Client: The target is a DUF835 domain-containing protein from Asanoa: MMSLLVHAYVRGPAGEMLFLDGPAGSDLAGPTTARTGIYGAPCVVALGARMLPMLATQDVYAETAAELDALDADCVLLLDNLGYVSASVGRDPDFLTQRLTNIADAINRARSAGGSVVIW

The starting design is an 89-residue minibinder: SLRFAKRMGLTAAELARLKRKFKALLRHFLKKKKAGKMTTKTIINFYKTYFEDFDDDDLDEIEDFVDNFVDNGEIDDAKIDAFTDELLA

Predicted starting complex, target first:
Amino acid sequence: MMSLLVHAYVRGPAGEMLFLDGPAGSDLAGPTTARTGIYGAPCVVALGARMLPMLATQDVYAETAAELDALDADCVLLLDNLGYVSASVGRDPDFLTQRLTNIADAINRARSAGGSVVIW
Amino acid sequence: SLRFAKRMGLTAAELARLKRKFKALLRHFLKKKKAGKMTTKTIINFYKTYFEDFDDDDLDEIEDFVDNFVDNGEIDDAKIDAFTDELLA
């Protein structure tokens, strides 16, 4: 199964997704099992995350400023509670930081370009 | 060879999501290759690394499509769609 990726993008004239460039490795959001085992885990839902837990059953698109803000707030929430999340999902805090930072950085690239973010 | 969707046991919803992701990535890679910013080898290595369920036959088909596509014209979304539907059928 395909690894979970995060991309910042704008839409071209035909509605196509045009990915914004990022550093090497910046598109990694975790293994496919992270959908249920990290982002959709009960501890993440209990913390009050709103968009990241949707990854358990669907791809997540943040296409408005409000959606980008909500996704960013989820990243901040998990990073602010990193020890709790790390212990609860059984993942190394450095791994979690790297993947959450990739998502947060994609959001910043999208904001700078008037674009969007997808996680899939 | 077995069709990819049957081989992997994907539901229709899972297949649709995979097709959207694959099409967007393939379009992106072809665009970068056309601009001289990626090679076929780099593109295939990405699929080999991050699309673990592609076997060698799948990767050969992608390689052939990528080599023939960029050498022969502009990016044509209809060709990407048709190839994706055939590969992931």

How does it sit?

Consultant: Every structure and binding outcome here is computed, not measured. The binder's second helix supplies most contacts. Its Lys21 hydrogen-bonds to the backbone of target Ser3 and Trp120, while Ala24, Leu25 and His28 gather around target Phe19. Binder Arg27 and Lys32 form salt bridges with target Glu16 and Asp21, respectively. Tyr50 in the third helix, with Phe51 and Asp53 in the following loop, meets the target's N-terminal stretch.

Client: True or false: the H28Y/Y50K mutant binds less tightly than the starting design.

Consultant: True, it is predicted to bind less tightly. Binder Tyr28 keeps target Phe19 and adds a hydrogen bond to Asp21. Binder Lys50 keeps the backbone bond to target Ser3 but loses the ring's packing against Ser3 and Leu28. Some packing on target Met2 also goes, as does the salt bridge to Glu16. Either change could be responsible, and the start remains the working design.

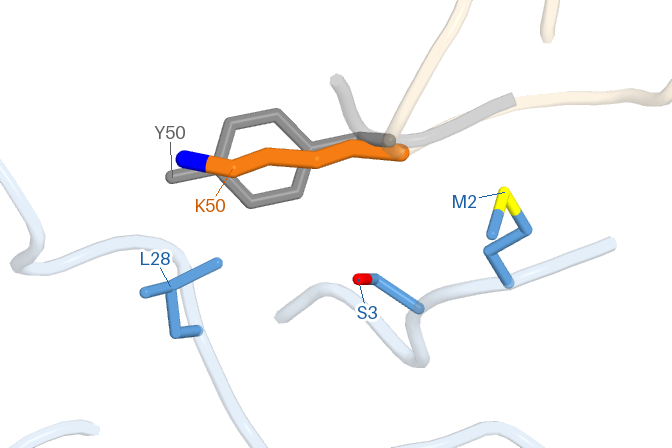
Y50K near target Met2, Ser3 and Leu28, with the old side chain gray, the new one orange and target residues blue. Only one of the repeated predictions is pictured each time, with dashes for its possible hydrogen bonds; only those that persist from model to model count as bonds in the text.

Client: Is binding stronger or weaker with A16R/F69S?

Consultant: Neither; it is predicted to be about equal. These positions, in the binder's second and fourth helices, make no lasting target contact before or after. The pair is not kept.

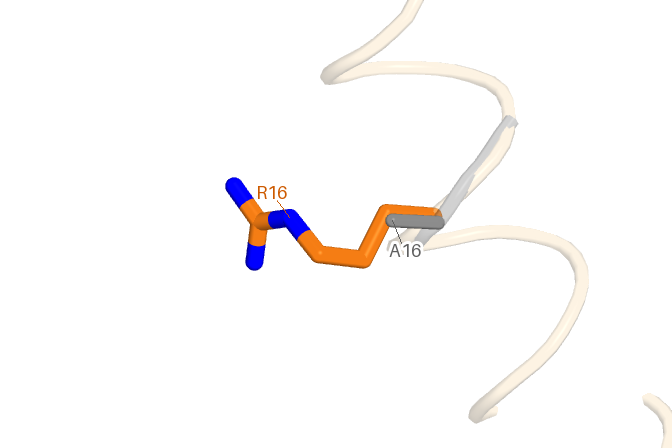
A16R, with no target residue near enough to draw.

Client: What is the impact of R17N/A24V?

Consultant: Predicted binding strength falls sharply. Binder position 17 only grazes the target either way. Val24 keeps alanine's contacts with target Phe19 and Trp120 and adds Met17, but binder Lys21 loses its backbone hydrogen bonds. The branched valine may hold the helix too far out, though its effect is not isolated.

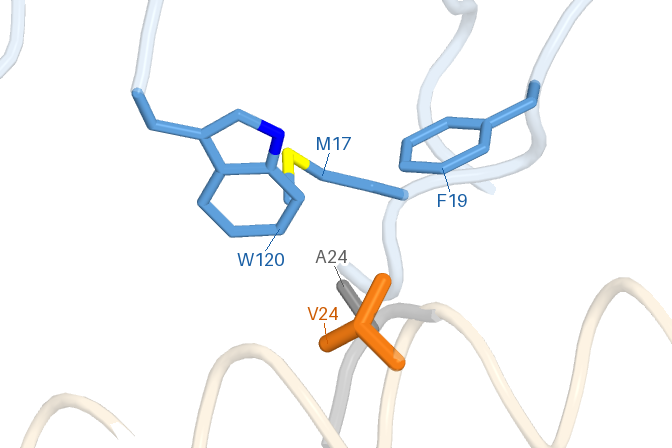
A24V beside target Met17, Phe19 and Trp120.

Client: Should I expect L18F/A24L to boost binding?

Consultant: No, expect a large decline. Binder Phe18 still meets target Met2, and Leu24 still meets target Phe19 and Trp120. However, binder Leu25 leaves target Leu5 and Arg27 loses its salt bridge. The added bulk gains no new partners at either position and may disturb how the second helix sits.

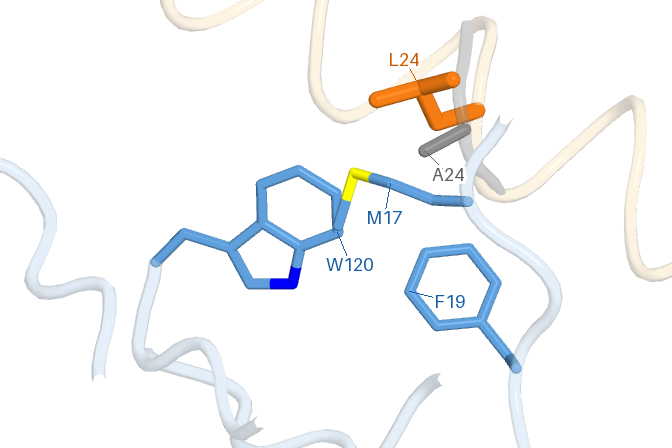
A24L beside target Met17, Phe19 and Trp120.

Client: True or false: R27N/E52V binds less tightly than the working design.

Consultant: False; predicted binding is roughly equal. The binder's shorter, neutral Asn27 gives up the salt bridge to target Glu16. In the loop, Val52 rests against target Met2, where glutamate only brushed Met1. The effects may cancel, or both may be small. Neither change is kept.

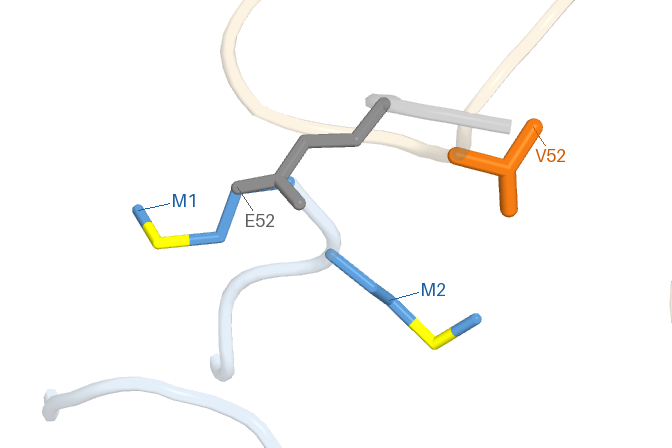
E52V beside target Met1 and Met2.

Client: Pick the word for the L10F/Y50L mutant's binding: stronger or weaker?

Consultant: Neither; it is modelled as about equal, so the working design stands. Binder loop position 10 stays off the target. Leu50 retains the backbone bond to target Ser3 without tyrosine's packing on Ser3 and Leu28. That suggests the ring is dispensable, and that losing its packing does not alone explain H28Y/Y50K.

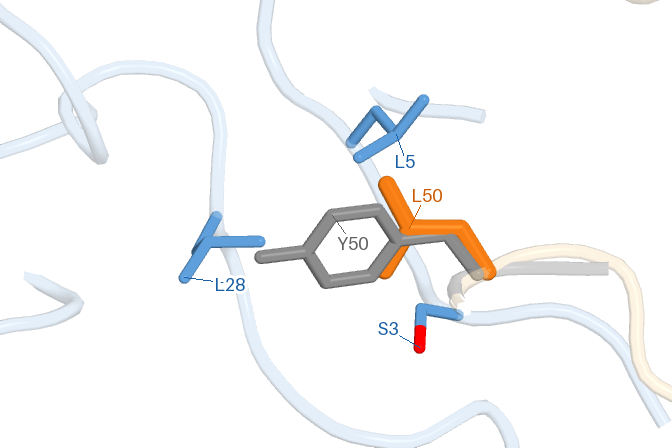
Y50L with target Ser3, Leu5 and Leu28.

Client: How does T11S/R27K affect binding strength?

Consultant: It is predicted to be essentially unaffected, and the pair is set aside. Binder loop position 11 has no steady contact either way. Lys27 keeps the positive charge but scarcely reaches target Glu16, again suggesting that this salt bridge contributes little.

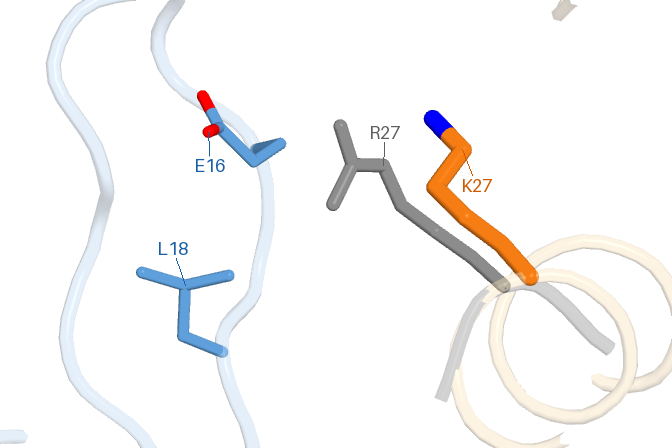
R27K near target Glu16 and Leu18.

Client: Is K21Y/Y50V likely to boost binding?

Consultant: No, expect a steep decline. The mutant cannot be placed reliably on the target, so its contacts are unknown. Tyrosine probably cannot replace binder Lys21, whose slender chain lies against target Leu5 and Trp120 while its amine can donate hydrogen bonds to backbone oxygens. Valine, a poor helix former, could also unsettle binder position 50.

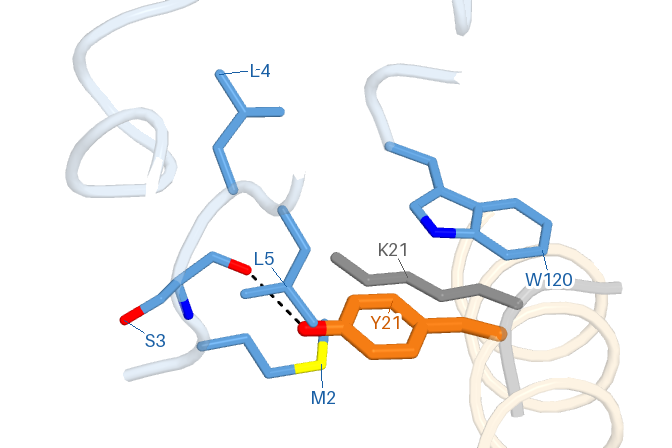
K21Y among target Met2, Ser3, Leu4, Leu5 and Trp120.

Client: True or false: R17H/D53W binds less tightly than the working design.

Consultant: True, according to the prediction. Binder His17 gains a hydrogen bond to target Asp59. Trp53 covers target Met1 and Met2 but loses aspartate's hydrogen bond to the Met1 backbone, and salt bridges shift elsewhere. A polar bond may suit this chain end better than bulk, though either change could carry the cost.

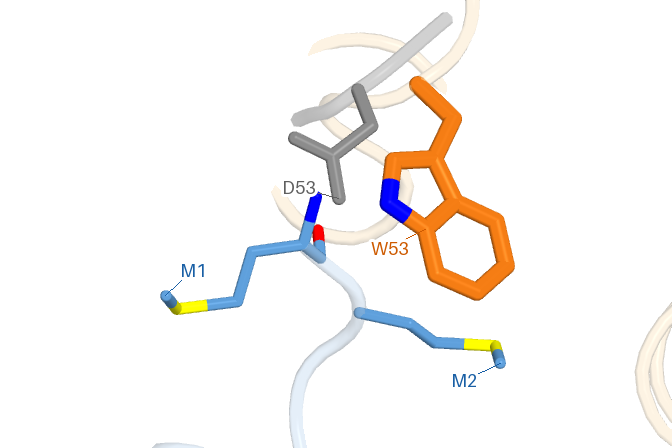
D53W beside target Met1 and Met2.

Client: Stronger or weaker with E52S/D76N?

Consultant: Stronger, in the prediction. Where binder Glu52 hardly reached target Met1, Ser52 hydrogen-bonds to its backbone, including through its own main chain. Binder Asn76, also in a loop, stays off the target. The small serine plausibly lets its loop approach closely, although the changes are not separated. Binder Leu25 loses target Phe19 and Lys32 loses its salt bridge, yet this mutant becomes the working design.

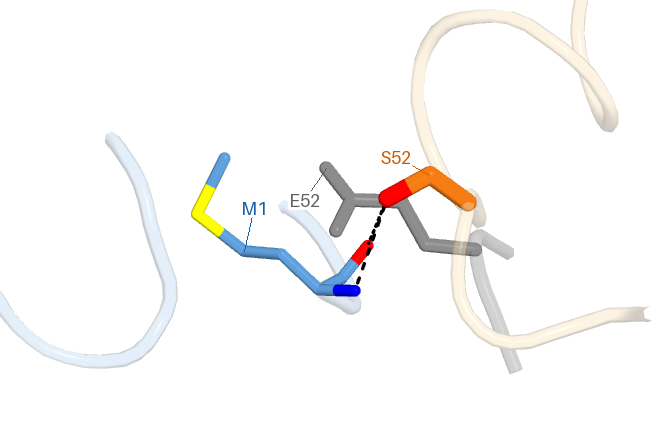
E52S beside target Met1.

Client: What does R20K/F69S do to binding?

Consultant: Predicted binding strength increases. Binder Arg20 only skimmed target Asp59, Tyr61 and Trp120, whereas Lys20 hydrogen-bonds to Tyr61 and lies against Trp120. Binder position 69 remains out of contact, and F69S appeared earlier in a neutral pair, so the slimmer lysine is the likelier contributor. Both changes carry forward.

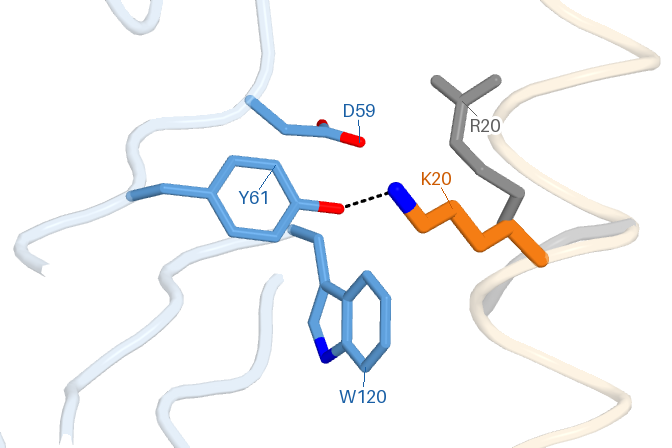
R20K with target Asp59, Tyr61 and Trp120.

Client: Should I expect a boost from A24I/D53E?

Consultant: No, expect a decline. Binder Ile24 adds target Met17, and the longer Glu53 bonds to the backbone of target Met2 as well as Met1. But binder Lys20 leaves target Trp120, Phe46 leaves target Leu5, and Tyr50 loses its backbone bond to target Ser3. Every mutant enlarging Ala24 has fared worse, suggesting limited room there, though each carries a second change.

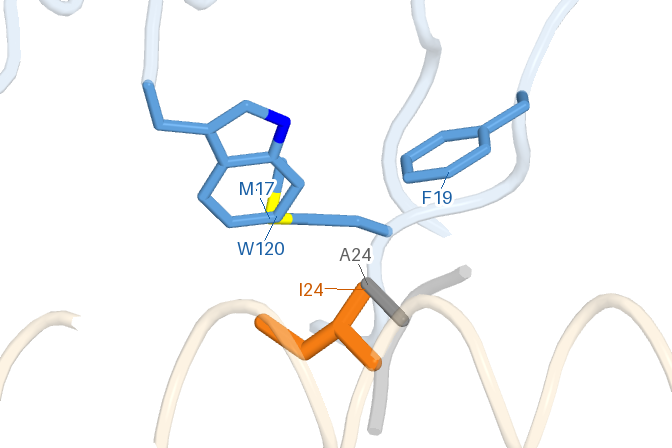
A24I beside target Met17, Phe19 and Trp120.

Client: True or false: K20R/H28F binds less tightly than the working design.

Consultant: True, it is predicted to bind far less tightly. Restoring binder Arg20 forfeits the bond to target Tyr61 and the packing on Trp120. Binder Phe28 still meets target Phe19 but lacks histidine's polar nitrogens, and binder Asp77 comes near the like-charged target Glu16. Both changes may contribute.

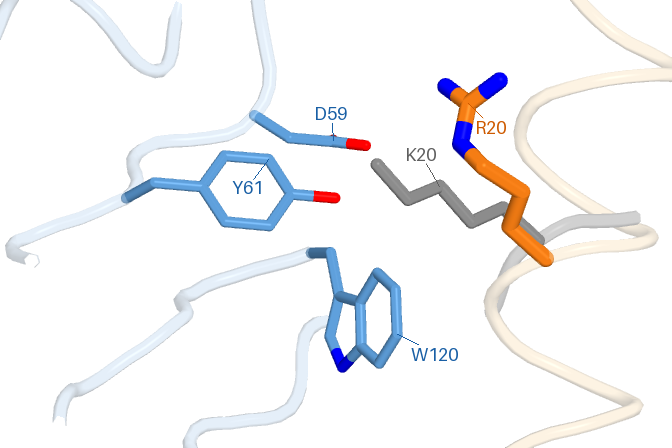
K20R with target Asp59, Tyr61 and Trp120.

Client: Which word fits the F4S/H28K mutant's binding, stronger or weaker?

Consultant: Weaker, by a large predicted margin. No dependable bound arrangement emerges. In the working design, Phe4 in the first helix touches target Met2, and His28 touches target Phe19. Replacing both rings with polar side chains plausibly removes support at two hydrophobic spots.

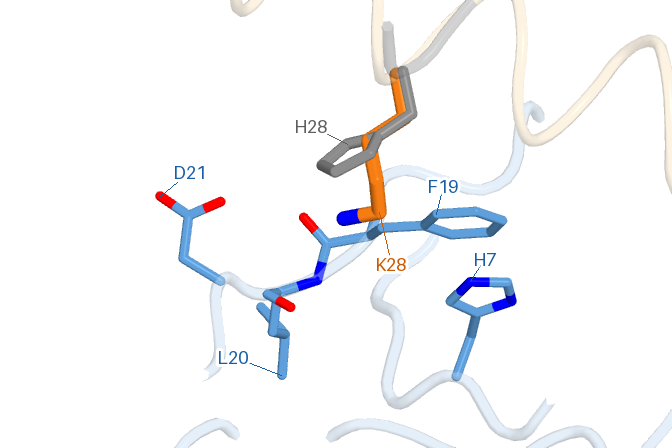
H28K laid onto the earlier design's pose, near target His7, Phe19, Leu20 and Asp21.

Client: Identify the impact of F4M/F51I.

Consultant: Computed binding strength decreases. Binder Phe4 and Phe51 both pressed against target Met2, with Phe51 also reaching target Leu5. The new Met4 has no steady contact, Ile51 only grazes the target's N-terminus, and binder Phe54 loses target Met2 too. Broad aromatic faces seem to hold that flexible methionine better.

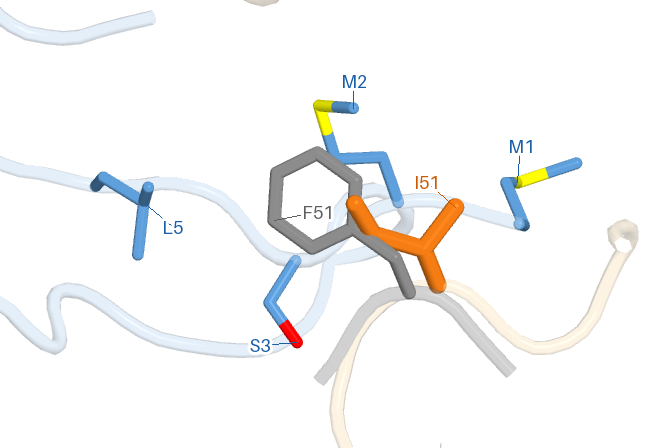
F51I with target Met1, Met2, Ser3 and Leu5.

Client: Should I expect K34L/T49I to boost binding?

Consultant: Yes, a boost is predicted, and this becomes the working design. Binder position 34 in the second helix stays off the target, while position 49 in the third goes from brushing target Met1 to brushing Ser3. Elsewhere, binder Lys32 regains its salt bridge to target Asp21 and Tyr50 gains target Leu5, but other contacts go, including Tyr50's backbone bond to target Ser3. The contacts do not clearly explain the gain.

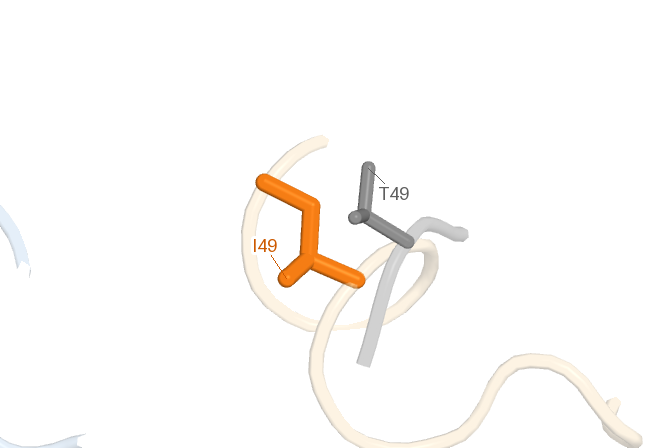
T49I, with no target residue near enough to draw.

Client: True or false: K41A/Y47F binds less tightly than the working design.

Consultant: True, it is expected to bind less tightly. Neither position, both in the binder's third helix, holds a target contact before or after. Binder Lys32 loses its salt bridge, and Tyr50 trades packing on target Leu5 and a bond to Asp27 for contacts with Ser3. The effect is presumably indirect.

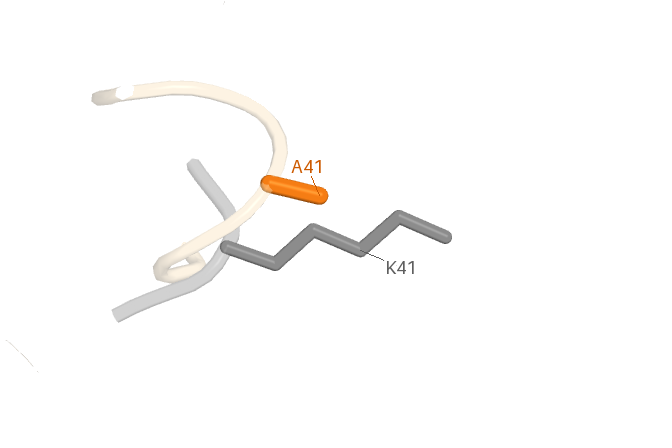
K41A, with no target residue near enough to draw.

Client: Which design comes out best overall?

Consultant: The one carrying R20K/K34L/T49I/E52S/F69S/D76N. It has a confidently modelled interface and is predicted to bind far better than the start.

Its sequence is: SLRFAKRMGLTAAELARLKKKFKALLRHFLKKKLAGKMTTKTIINFYKIYFSDFDDDDLDEIEDFVDNSVDNGEINDAKIDAFTDELLA

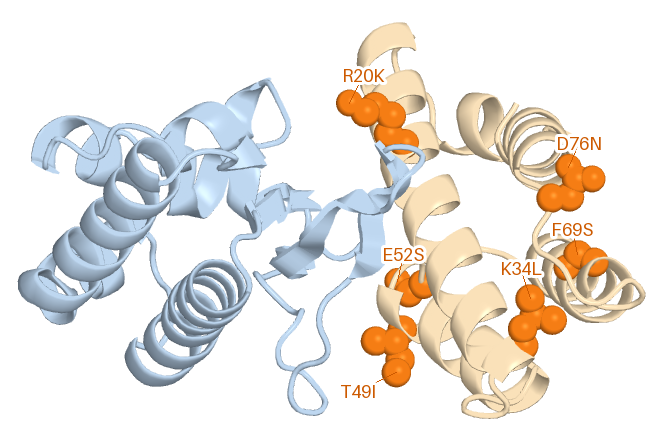
The final complex, with the target pale blue, the binder pale orange and side chains that differ from the start as orange spheres.

Client: What does this target want from a binder?

Consultant: The predictions favor a second helix seated closely against target Phe19 and Trp120. On the binder, that means Lys21 reaching the target backbone, Lys20 bonding to target Tyr61, a small alanine at 24 and histidine at 28. At the target's N-terminus, they favor the binder's aromatic Phe4 and Phe51 around target Met2, and its short, polar Ser52 and Asp53 bonding to the backbone of target Met1. Binder Leu34 and Ile49 are favored together for unclear reasons, while position 27 is tolerant and position 50 accepts leucine.

The predictions argue against enlarging binder Ala24 or Asp53, replacing Lys21 or His28, or removing the rings around target Met2. Because the changes come in pairs, each single-position preference remains an inference.